The binder, a nanobody, covered a surface made up of a short helix, several strands and the adjoining loops on a PDZ domain-containing protein from Methylacidiphilum kamchatkense. All structures and binding changes described here came from computational predictions, and none was measured.

Target sequence: MTVTGDLQNVFGGLHVVDLDPTLRSRLSLSPKATGIYLVDVEGGYPAFDLLYPGDVIEEIRRPGSAPIKIHSVAEFLQLINQIPATESVAVFLQRGNNQMFVLLKP

Starting nanobody: EVQLVESGGGQVETGGSLRLSCQASGSLSSIFVAAWFRQRPGKEREFVATIDMILDSTTYGSSVKGRFTISRDNAKSTVYLQMNSLKPEDTAVYYCYAQQRGSPSWGQGTQVTVSS

Predicted structure:
């Protein structure tokens, strides 16, 4: 179970866990679905009111870059540690039965 | 889409307690996670607590941890927020939130006012 509360970029304040077969089944995802599950989002951080508990983060896209699929919390942390505090990042996510892009702005 | 109805708000003195209720239209078994959020006067909305129906766990915002407890009663299709040791800074509109297979749902909110 991992928190990003110390990060000073758009991904600060997140509490995330890896997907596993139980989560995939209970969320009605494909057994091969990739992503990370969002447990909560602290107020006062850029992602608040844009990402919500229960979301599955599937991809991130930095400006001028191809989408990056997220396979684990460890991979996610390595990627977001490189992101400058001033950079906006798009997130592709599953929320209930819907998939959507959400833009996180500093 | 599940409908959520909050109740239990009101006015209470500093140090007092209140219990908020959030009744869902239908079984809680269709809900992945329920949460309480609040919006204090002049402030952005903030996270208060979650109860995750899949992970079978609870989490709390740092300002309420140790004072507030989220729980559920499946038979009544209700999620609760027990608020103890209330402070004036807990004055806010409290919103219930649920995510399930459809679109997420919000309640209309209930006012909590903590007097000095």
């Amino acid at each position: 179970m991992t928190v990003t509360g110390d990060l000073q970029n758009v991904f600060g304040g997140l509490h995330v866990v890896d997907l596993d077969p139980t989560l995939r089944s209970r969320l009605s995802l494909s057994p091969k679905a990739t992503g990370i599950y969002l447990v909560d989002v602290e107020g006062g951080y850029p992602a608040f009111d844009l990402l919500y508990p229960g979301d599955v983060i599937e991809e991130i896209r930095r400006p001028g870059s191809a989408p990056i699929k997220i396979h684990s919390v460890a991979e996610f942390l390595q990627l977001i540690n490189q992101i400058p505090a001033t950079e906006s990042v798009a997130v592709f996510l599953q929320r209930g039965n819907n998939q959507m892009f959400v833009l996180l702005k500093p | 889409e599940v409908q959520l109805v909050e109740s239990g708000g009101g006015q209470v003195e500093t140090g007092g307690s209140l219990r908020l209720s959030c009744q869902a239209s239908g079984s809680l078994s269709s809900i992945f996670v329920a949460a309480w959020f609040r919006q204090r006067p002049g402030k952005e909305r903030e996270f208060v607590a979650t109860i995750d129906m899949i992970l079978d766990s609870t989490t709390y915002g740092s300002s309420v941890k140790g004072r507030f407890t989220i729980s559920r009663d499946n038979a009544k299709s209700t999620v609760y927020l027990q608020m103890n040791s209330l402070k004036p800074e807990d004055t806010a509109v409290y919103y219930c939130y649920a995510q399930q297979r459809g679109s997420p749902s919000w309640g209309q909110g209930t006012q909590v006012t903590v007097s000095s």

The surface mixed hydrophobic and aromatic side chains with charged and polar ones, and the starting nanobody could not be placed on it with confidence. Each design was made from the best one so far, called the parent. Residues are numbered sequentially along each chain, with no antibody numbering scheme, and edits always refer to the binder.

## Design 1: I54V, T59S, Y97D and P104L

I54V and T59S in CDR2, with Y97D and P104L in CDR3, were predicted to reduce affinity compared with the parent. Together they trimmed two side chains, swapped an aromatic ring for an acid and freed the backbone from a proline. Neither design had a reliable pose, so the loss could not be traced to any contact or single edit.

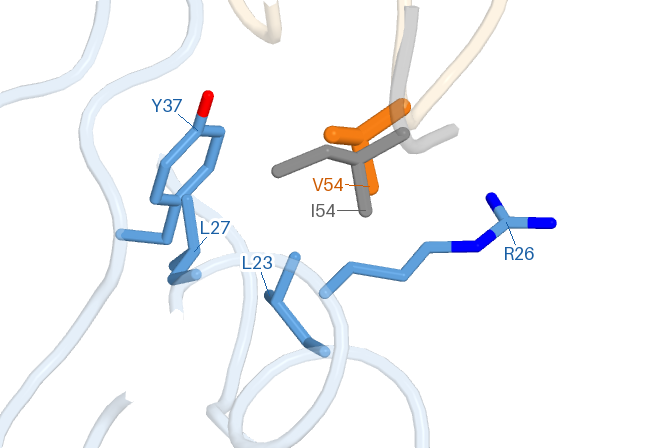
I54V is shown near target Leu23, Arg26, Leu27 and Tyr37, with the old side chain in gray, the new one in orange and target residues in blue. Throughout, dashed lines are the polar contacts of just the one model drawn; some don't hold up in repeat predictions, and the text doesn't count them.

## Design 2: P104L

Versus the parent, the P104L variant was probably the weaker binder. Proline restricts the backbone, and leucine would loosen CDR3 while adding hydrophobic bulk. With the binding mode still uncertain, there were no contacts to show whether either change mattered.

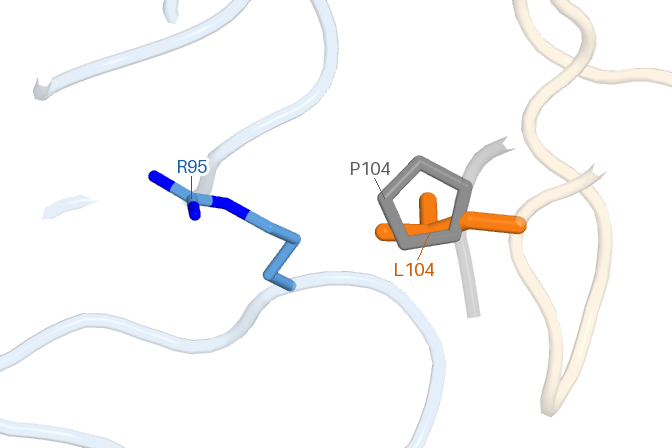
P104L is shown with target Arg95.

## Design 3: G102T

G102T, also in CDR3, rendered the binder less potent in the prediction. Glycine allows backbone turns that a branched residue like threonine resists, so the loop may have been strained, although no dependable pose supported this. The starting nanobody remained the parent.

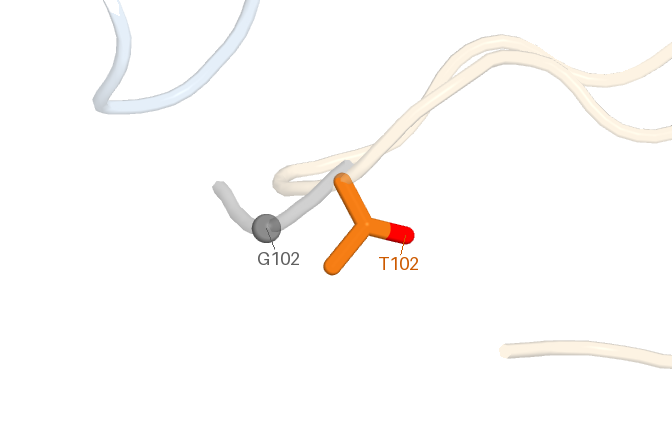
G102T is shown with no target residue close enough to draw.

## Design 4: F32Y

With F32Y in CDR1, the binder was predicted to outperform the parent. A confident pose emerged, in which the new Tyr32 rested against target Leu27 on the helix. An aromatic face suits a leucine side chain, but phenylalanine offered one too, and the contacts did not reveal what the added hydroxyl contributed. This design became the parent.

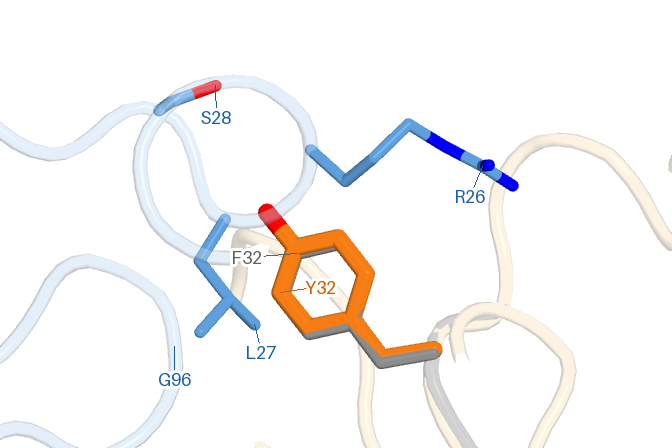
F32Y is shown with target Arg26, Leu27, Ser28 and Gly96.

## Design 5: S30N

S30N was predicted to reduce affinity sharply compared with the parent. Binder Ser30, in CDR1, had made no lasting contact with the target, yet the larger asparagine left the whole pose uncertain. No lost contact at this position explained the result, which may have reflected a change in loop shape near binder Tyr32.

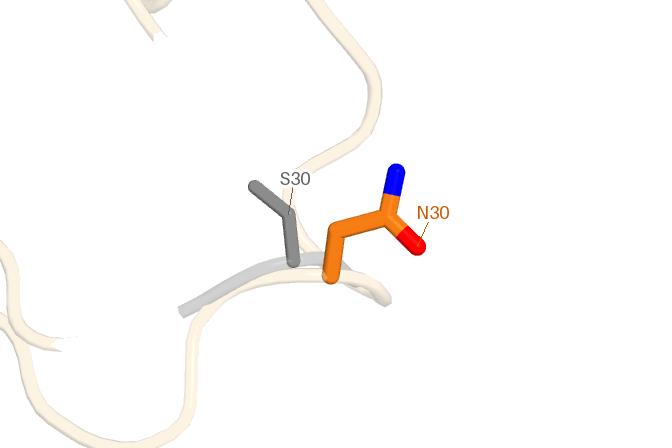
S30N is shown with no target residue near enough to draw.

## Design 6: I31F

Versus the parent, the I31F variant was probably the weaker binder. Binder Ile31 likewise had no stable target contact, and the variant could not be positioned reliably. A bulky ring may have disturbed the packing of CDR1 itself, but the interface offered no direct explanation.

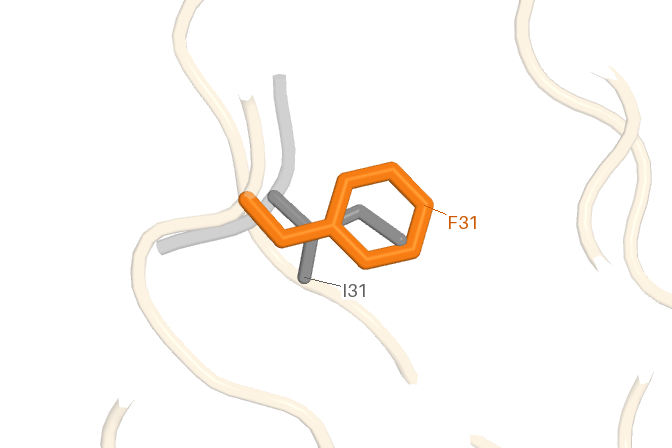
I31F is shown without target residues, as none lay close enough.

## Design 7: G102A

G102A rendered the binder much less potent in the model. In the parent, binder Gly102 only grazed target Arg95, Gly96 and Asn97, and adding a methyl group was enough to make the pose unreliable. Since threonine had also fared worse, this part of CDR3 probably needed the flexibility or small size of glycine.

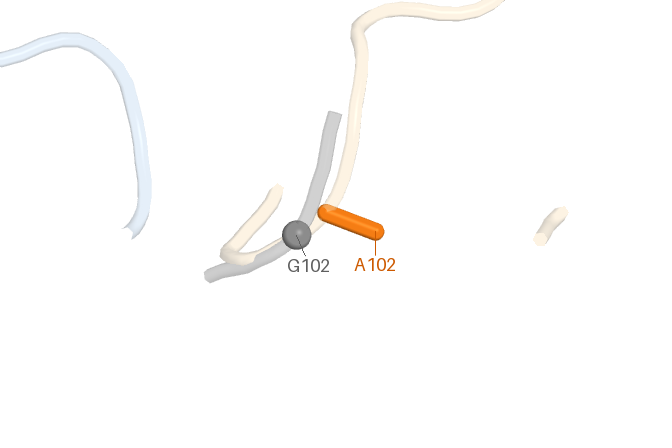
G102A is shown with no target residue within drawing range.

## Design 8: Y97R

With Y97R in place, the binder was predicted to underperform the parent by a wide margin. Binder Tyr97, at the base of CDR3, had packed against target Tyr52, whereas the arginine variant had no clear binding mode. A flexible, charged side chain was probably a poor substitute for a ring beside another ring. The earlier loss with Y97D was consistent with this, though that edit had not been made alone.

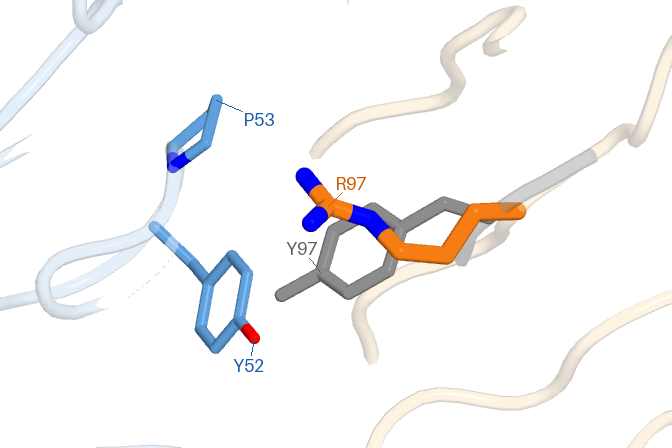
Y97R is shown with target Tyr52 and Pro53.

## Design 9: I54L, D56E, Q99L and P104S

I54L and D56E in CDR2, with Q99L and P104S in CDR3, were predicted to enhance affinity compared with the parent.

Binder Leu54 kept the packing that isoleucine had made against target Leu23, Arg26 and Leu27, and added a hydrogen bond from its backbone to that arginine. Binder Asp56 had made no persistent contact, but glutamate, longer by a methylene, formed a salt bridge with target Arg26.

In CDR3, binder Gln99 had hydrogen-bonded to target Asp55 and the backbone of target Pro53. Leucine gave up these bonds, stayed against target Gly54 and also packed on target Arg95, whose long side chain offers a nonpolar stretch. Binder Pro104 had leaned on that same arginine, while serine made no steady contact. Binder Gly102 also gained a backbone hydrogen bond to target Asn98.

No edit could be credited individually, and all four were carried into the new parent.

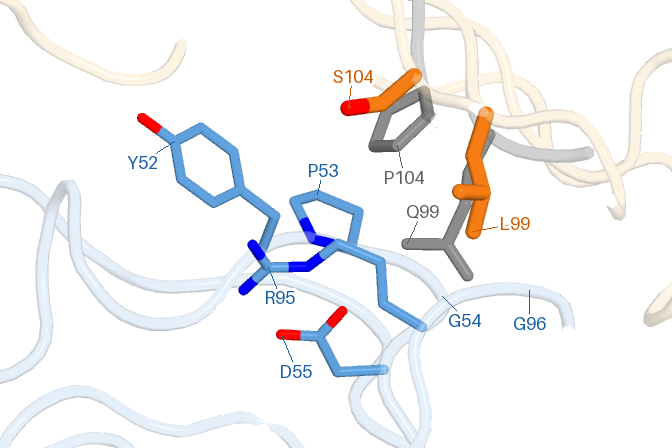
Q99L and P104S are shown with target Tyr52, Pro53, Gly54, Asp55, Arg95 and Gly96.

## Design 10: Y32I, D52R, L55V and E56D

Versus the parent, the variant with Y32I in CDR1 and D52R, L55V and E56D in CDR2 was probably a far weaker binder. Every edit altered a contact residue. Binder Tyr32 had packed on target Leu27, binder Asp52 had packed on and hydrogen-bonded to target Tyr37, binder Leu55 had lain against target Leu23 and Tyr37, and binder Glu56 had paired with target Arg26. With a ring removed, a charge reversed and two side chains shortened, no convincing pose remained, and the design could not show which change cost most.

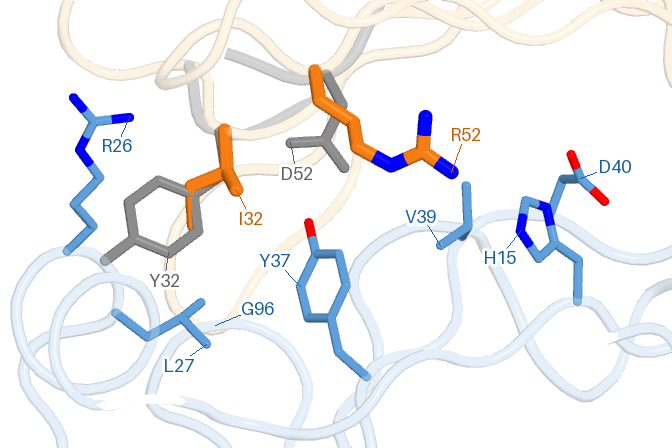
D52R and Y32I are shown with target His15, Arg26, Leu27, Tyr37, Val39, Asp40 and Gly96, with the variant laid onto the parent's pose.

## Design 11: A34V

A34V, in CDR1, rendered the binder more potent in the prediction. Neither alanine nor valine kept up a contact with the target, and the backbone hydrogen bond from binder Gly102 to target Asn98 was lost, so the contacts did not account for the gain. Valine may have filled space within the nanobody and steadied its loops. The edit was carried forward.

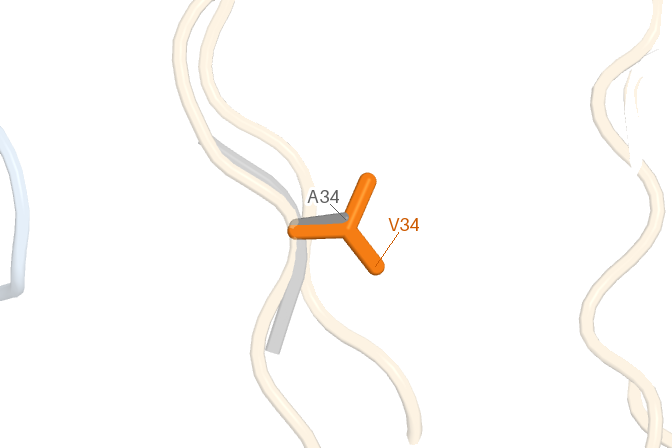
A34V is shown with no target residue close enough to draw.

## Design 12: R101Y

With R101Y in CDR3, the binder was predicted to underperform the parent badly. Binder Arg101 had packed against target Ser28 and Asn97, and its backbone had hydrogen-bonded to the backbone of that asparagine. The tyrosine variant had no trustworthy pose. A broad, rigid ring may have fitted these polar loops less well than a long, flexible chain.

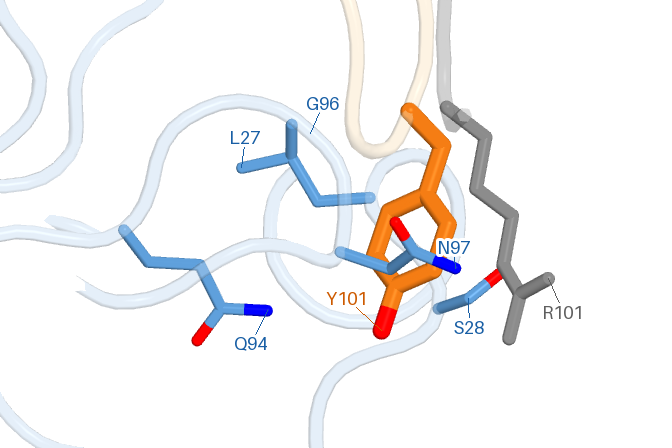
R101Y is shown with target Leu27, Ser28, Gln94, Gly96 and Asn97, with the variant laid onto the parent's pose.

## Design 13: Y32L

Y32L was predicted to reduce affinity greatly compared with the parent. Leucine might seem a natural partner for target Leu27, but replacing the tyrosine that packed there left the pose unresolved. Phenylalanine had also been inferior, and isoleucine had been part of a losing combination. Hydrophobicity alone therefore seemed insufficient, and both the ring and the hydroxyl may have mattered.

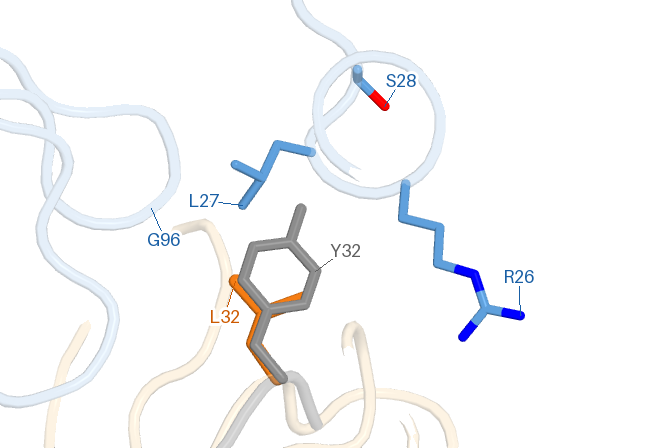
Y32L is shown with target Arg26, Leu27, Ser28 and Gly96.

## Design 14: R101G

Versus the parent, the R101G variant was probably a much weaker binder. Glycine retained backbone hydrogen bonding with target Asn97, but the packing against that residue and target Ser28 disappeared. This suggested that backbone pairing was not enough and that the arginine side chain contributed substantially.

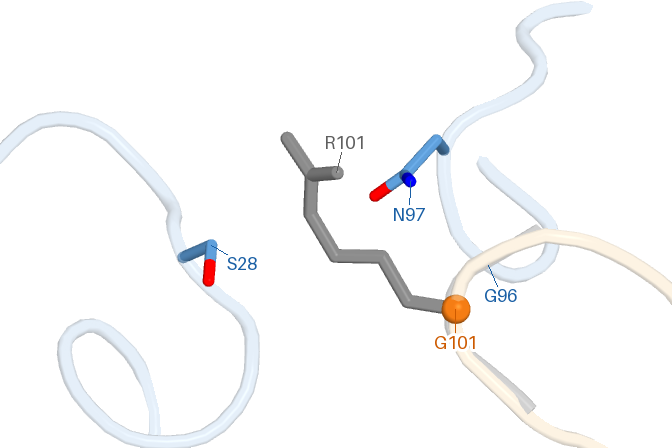
R101G is shown with target Ser28, Gly96 and Asn97.

## Design 15: L55V

L55V, made alone, rendered the binder far less potent in the model. Binder Leu55 had spanned target Leu23 and Tyr37, and with valine the nanobody could no longer be placed confidently. Valine is shorter and branches nearer the backbone, so it probably could not fill this hydrophobic patch. The edit may thus have been enough to explain the loss in design 10, though that did not clear the other edits made there.

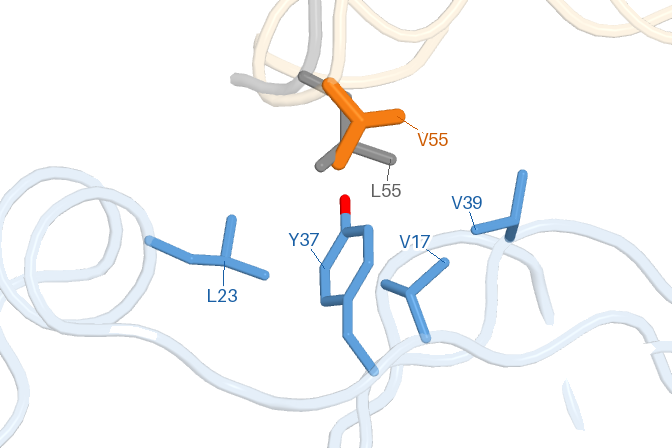
L55V is shown with target Val17, Leu23, Tyr37 and Val39.

## Design 16: R101H

With R101H in place, the binder was predicted to underperform the parent. Histidine kept both the backbone hydrogen bond and the packing with target Asn97, but lost the contact with target Ser28. The drop was smaller than with glycine or tyrosine, perhaps because a compact polar ring did part of arginine's job without matching its reach.

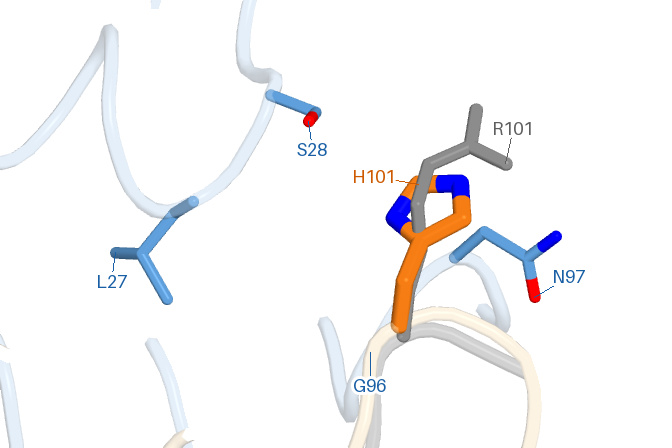
R101H is shown with target Leu27, Ser28, Gly96 and Asn97.

## Design 17: M53F

M53F, in CDR2, was predicted to enhance affinity compared with the parent. Methionine and phenylalanine both merely brushed target Arg26, but nearby binder Leu55 gained packing against target Val17. The stiffer ring may have helped indirectly, by settling CDR2 further into the hydrophobic patch. The edit was kept.

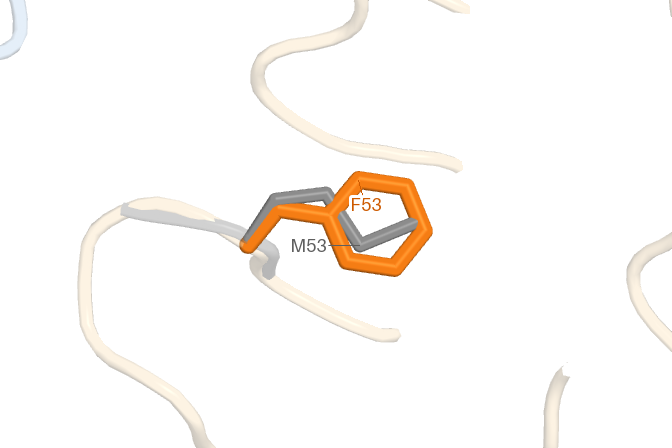
M53F is shown with no target residue near enough to draw.

## The best design and what the target favored

Design 17 was the best overall, carrying F32Y, A34V, M53F, I54L, D56E, Q99L and P104S. It had a confidently modelled interface and was predicted to bind far better than the starting nanobody.

Final sequence: EVQLVESGGGQVETGGSLRLSCQASGSLSSIYVVAWFRQRPGKEREFVATIDFLLESTTYGSSVKGRFTISRDNAKSTVYLQMNSLKPEDTAVYYCYALQRGSSSWGQGTQVTVSS

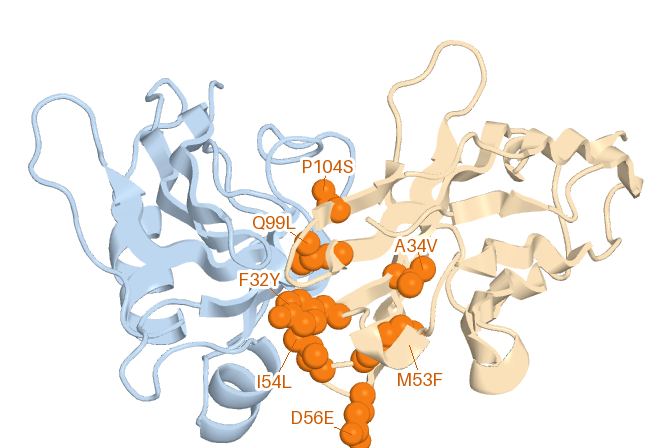
The whole final complex is shown with the target in pale blue, the binder in pale orange and the side chains that differ from the start as orange spheres.

Around the target's helix, the predictions favored hydrophobic side chains of particular shapes: binder Tyr32 on target Leu27, and binder Leu55 across target Val17, Leu23 and Tyr37. Binder Leu54 packed on the helix and binder Glu56 supplied an acid long enough to reach target Arg26, although these were favored only as part of a group of edits.

The patch formed by target Phe48, Tyr52 and Pro53 was met largely by aromatic residues, namely binder Tyr97 and the framework's Phe37 and Trp106. Of these, only Tyr97 was varied. Nearby, binder Asp52 hydrogen-bonded to target Tyr37 and binder Thr59 to target Asp40, but neither was tested alone.

In CDR3, the predictions favored the long side chain of binder Arg101 against target Ser28 and Asn97, followed by glycine at 102. Binder Leu99, another of the grouped edits, covered target Gly54 and Arg95. Binder Val34 and Phe53 were also favored, despite little or no direct contact.

The predictions argued against replacing binder Tyr32 with an aliphatic residue, shortening Leu55, putting a charge at 97, swapping Arg101 for a ring or glycine, adding a side chain at 102, or enlarging CDR1 positions 30 and 31.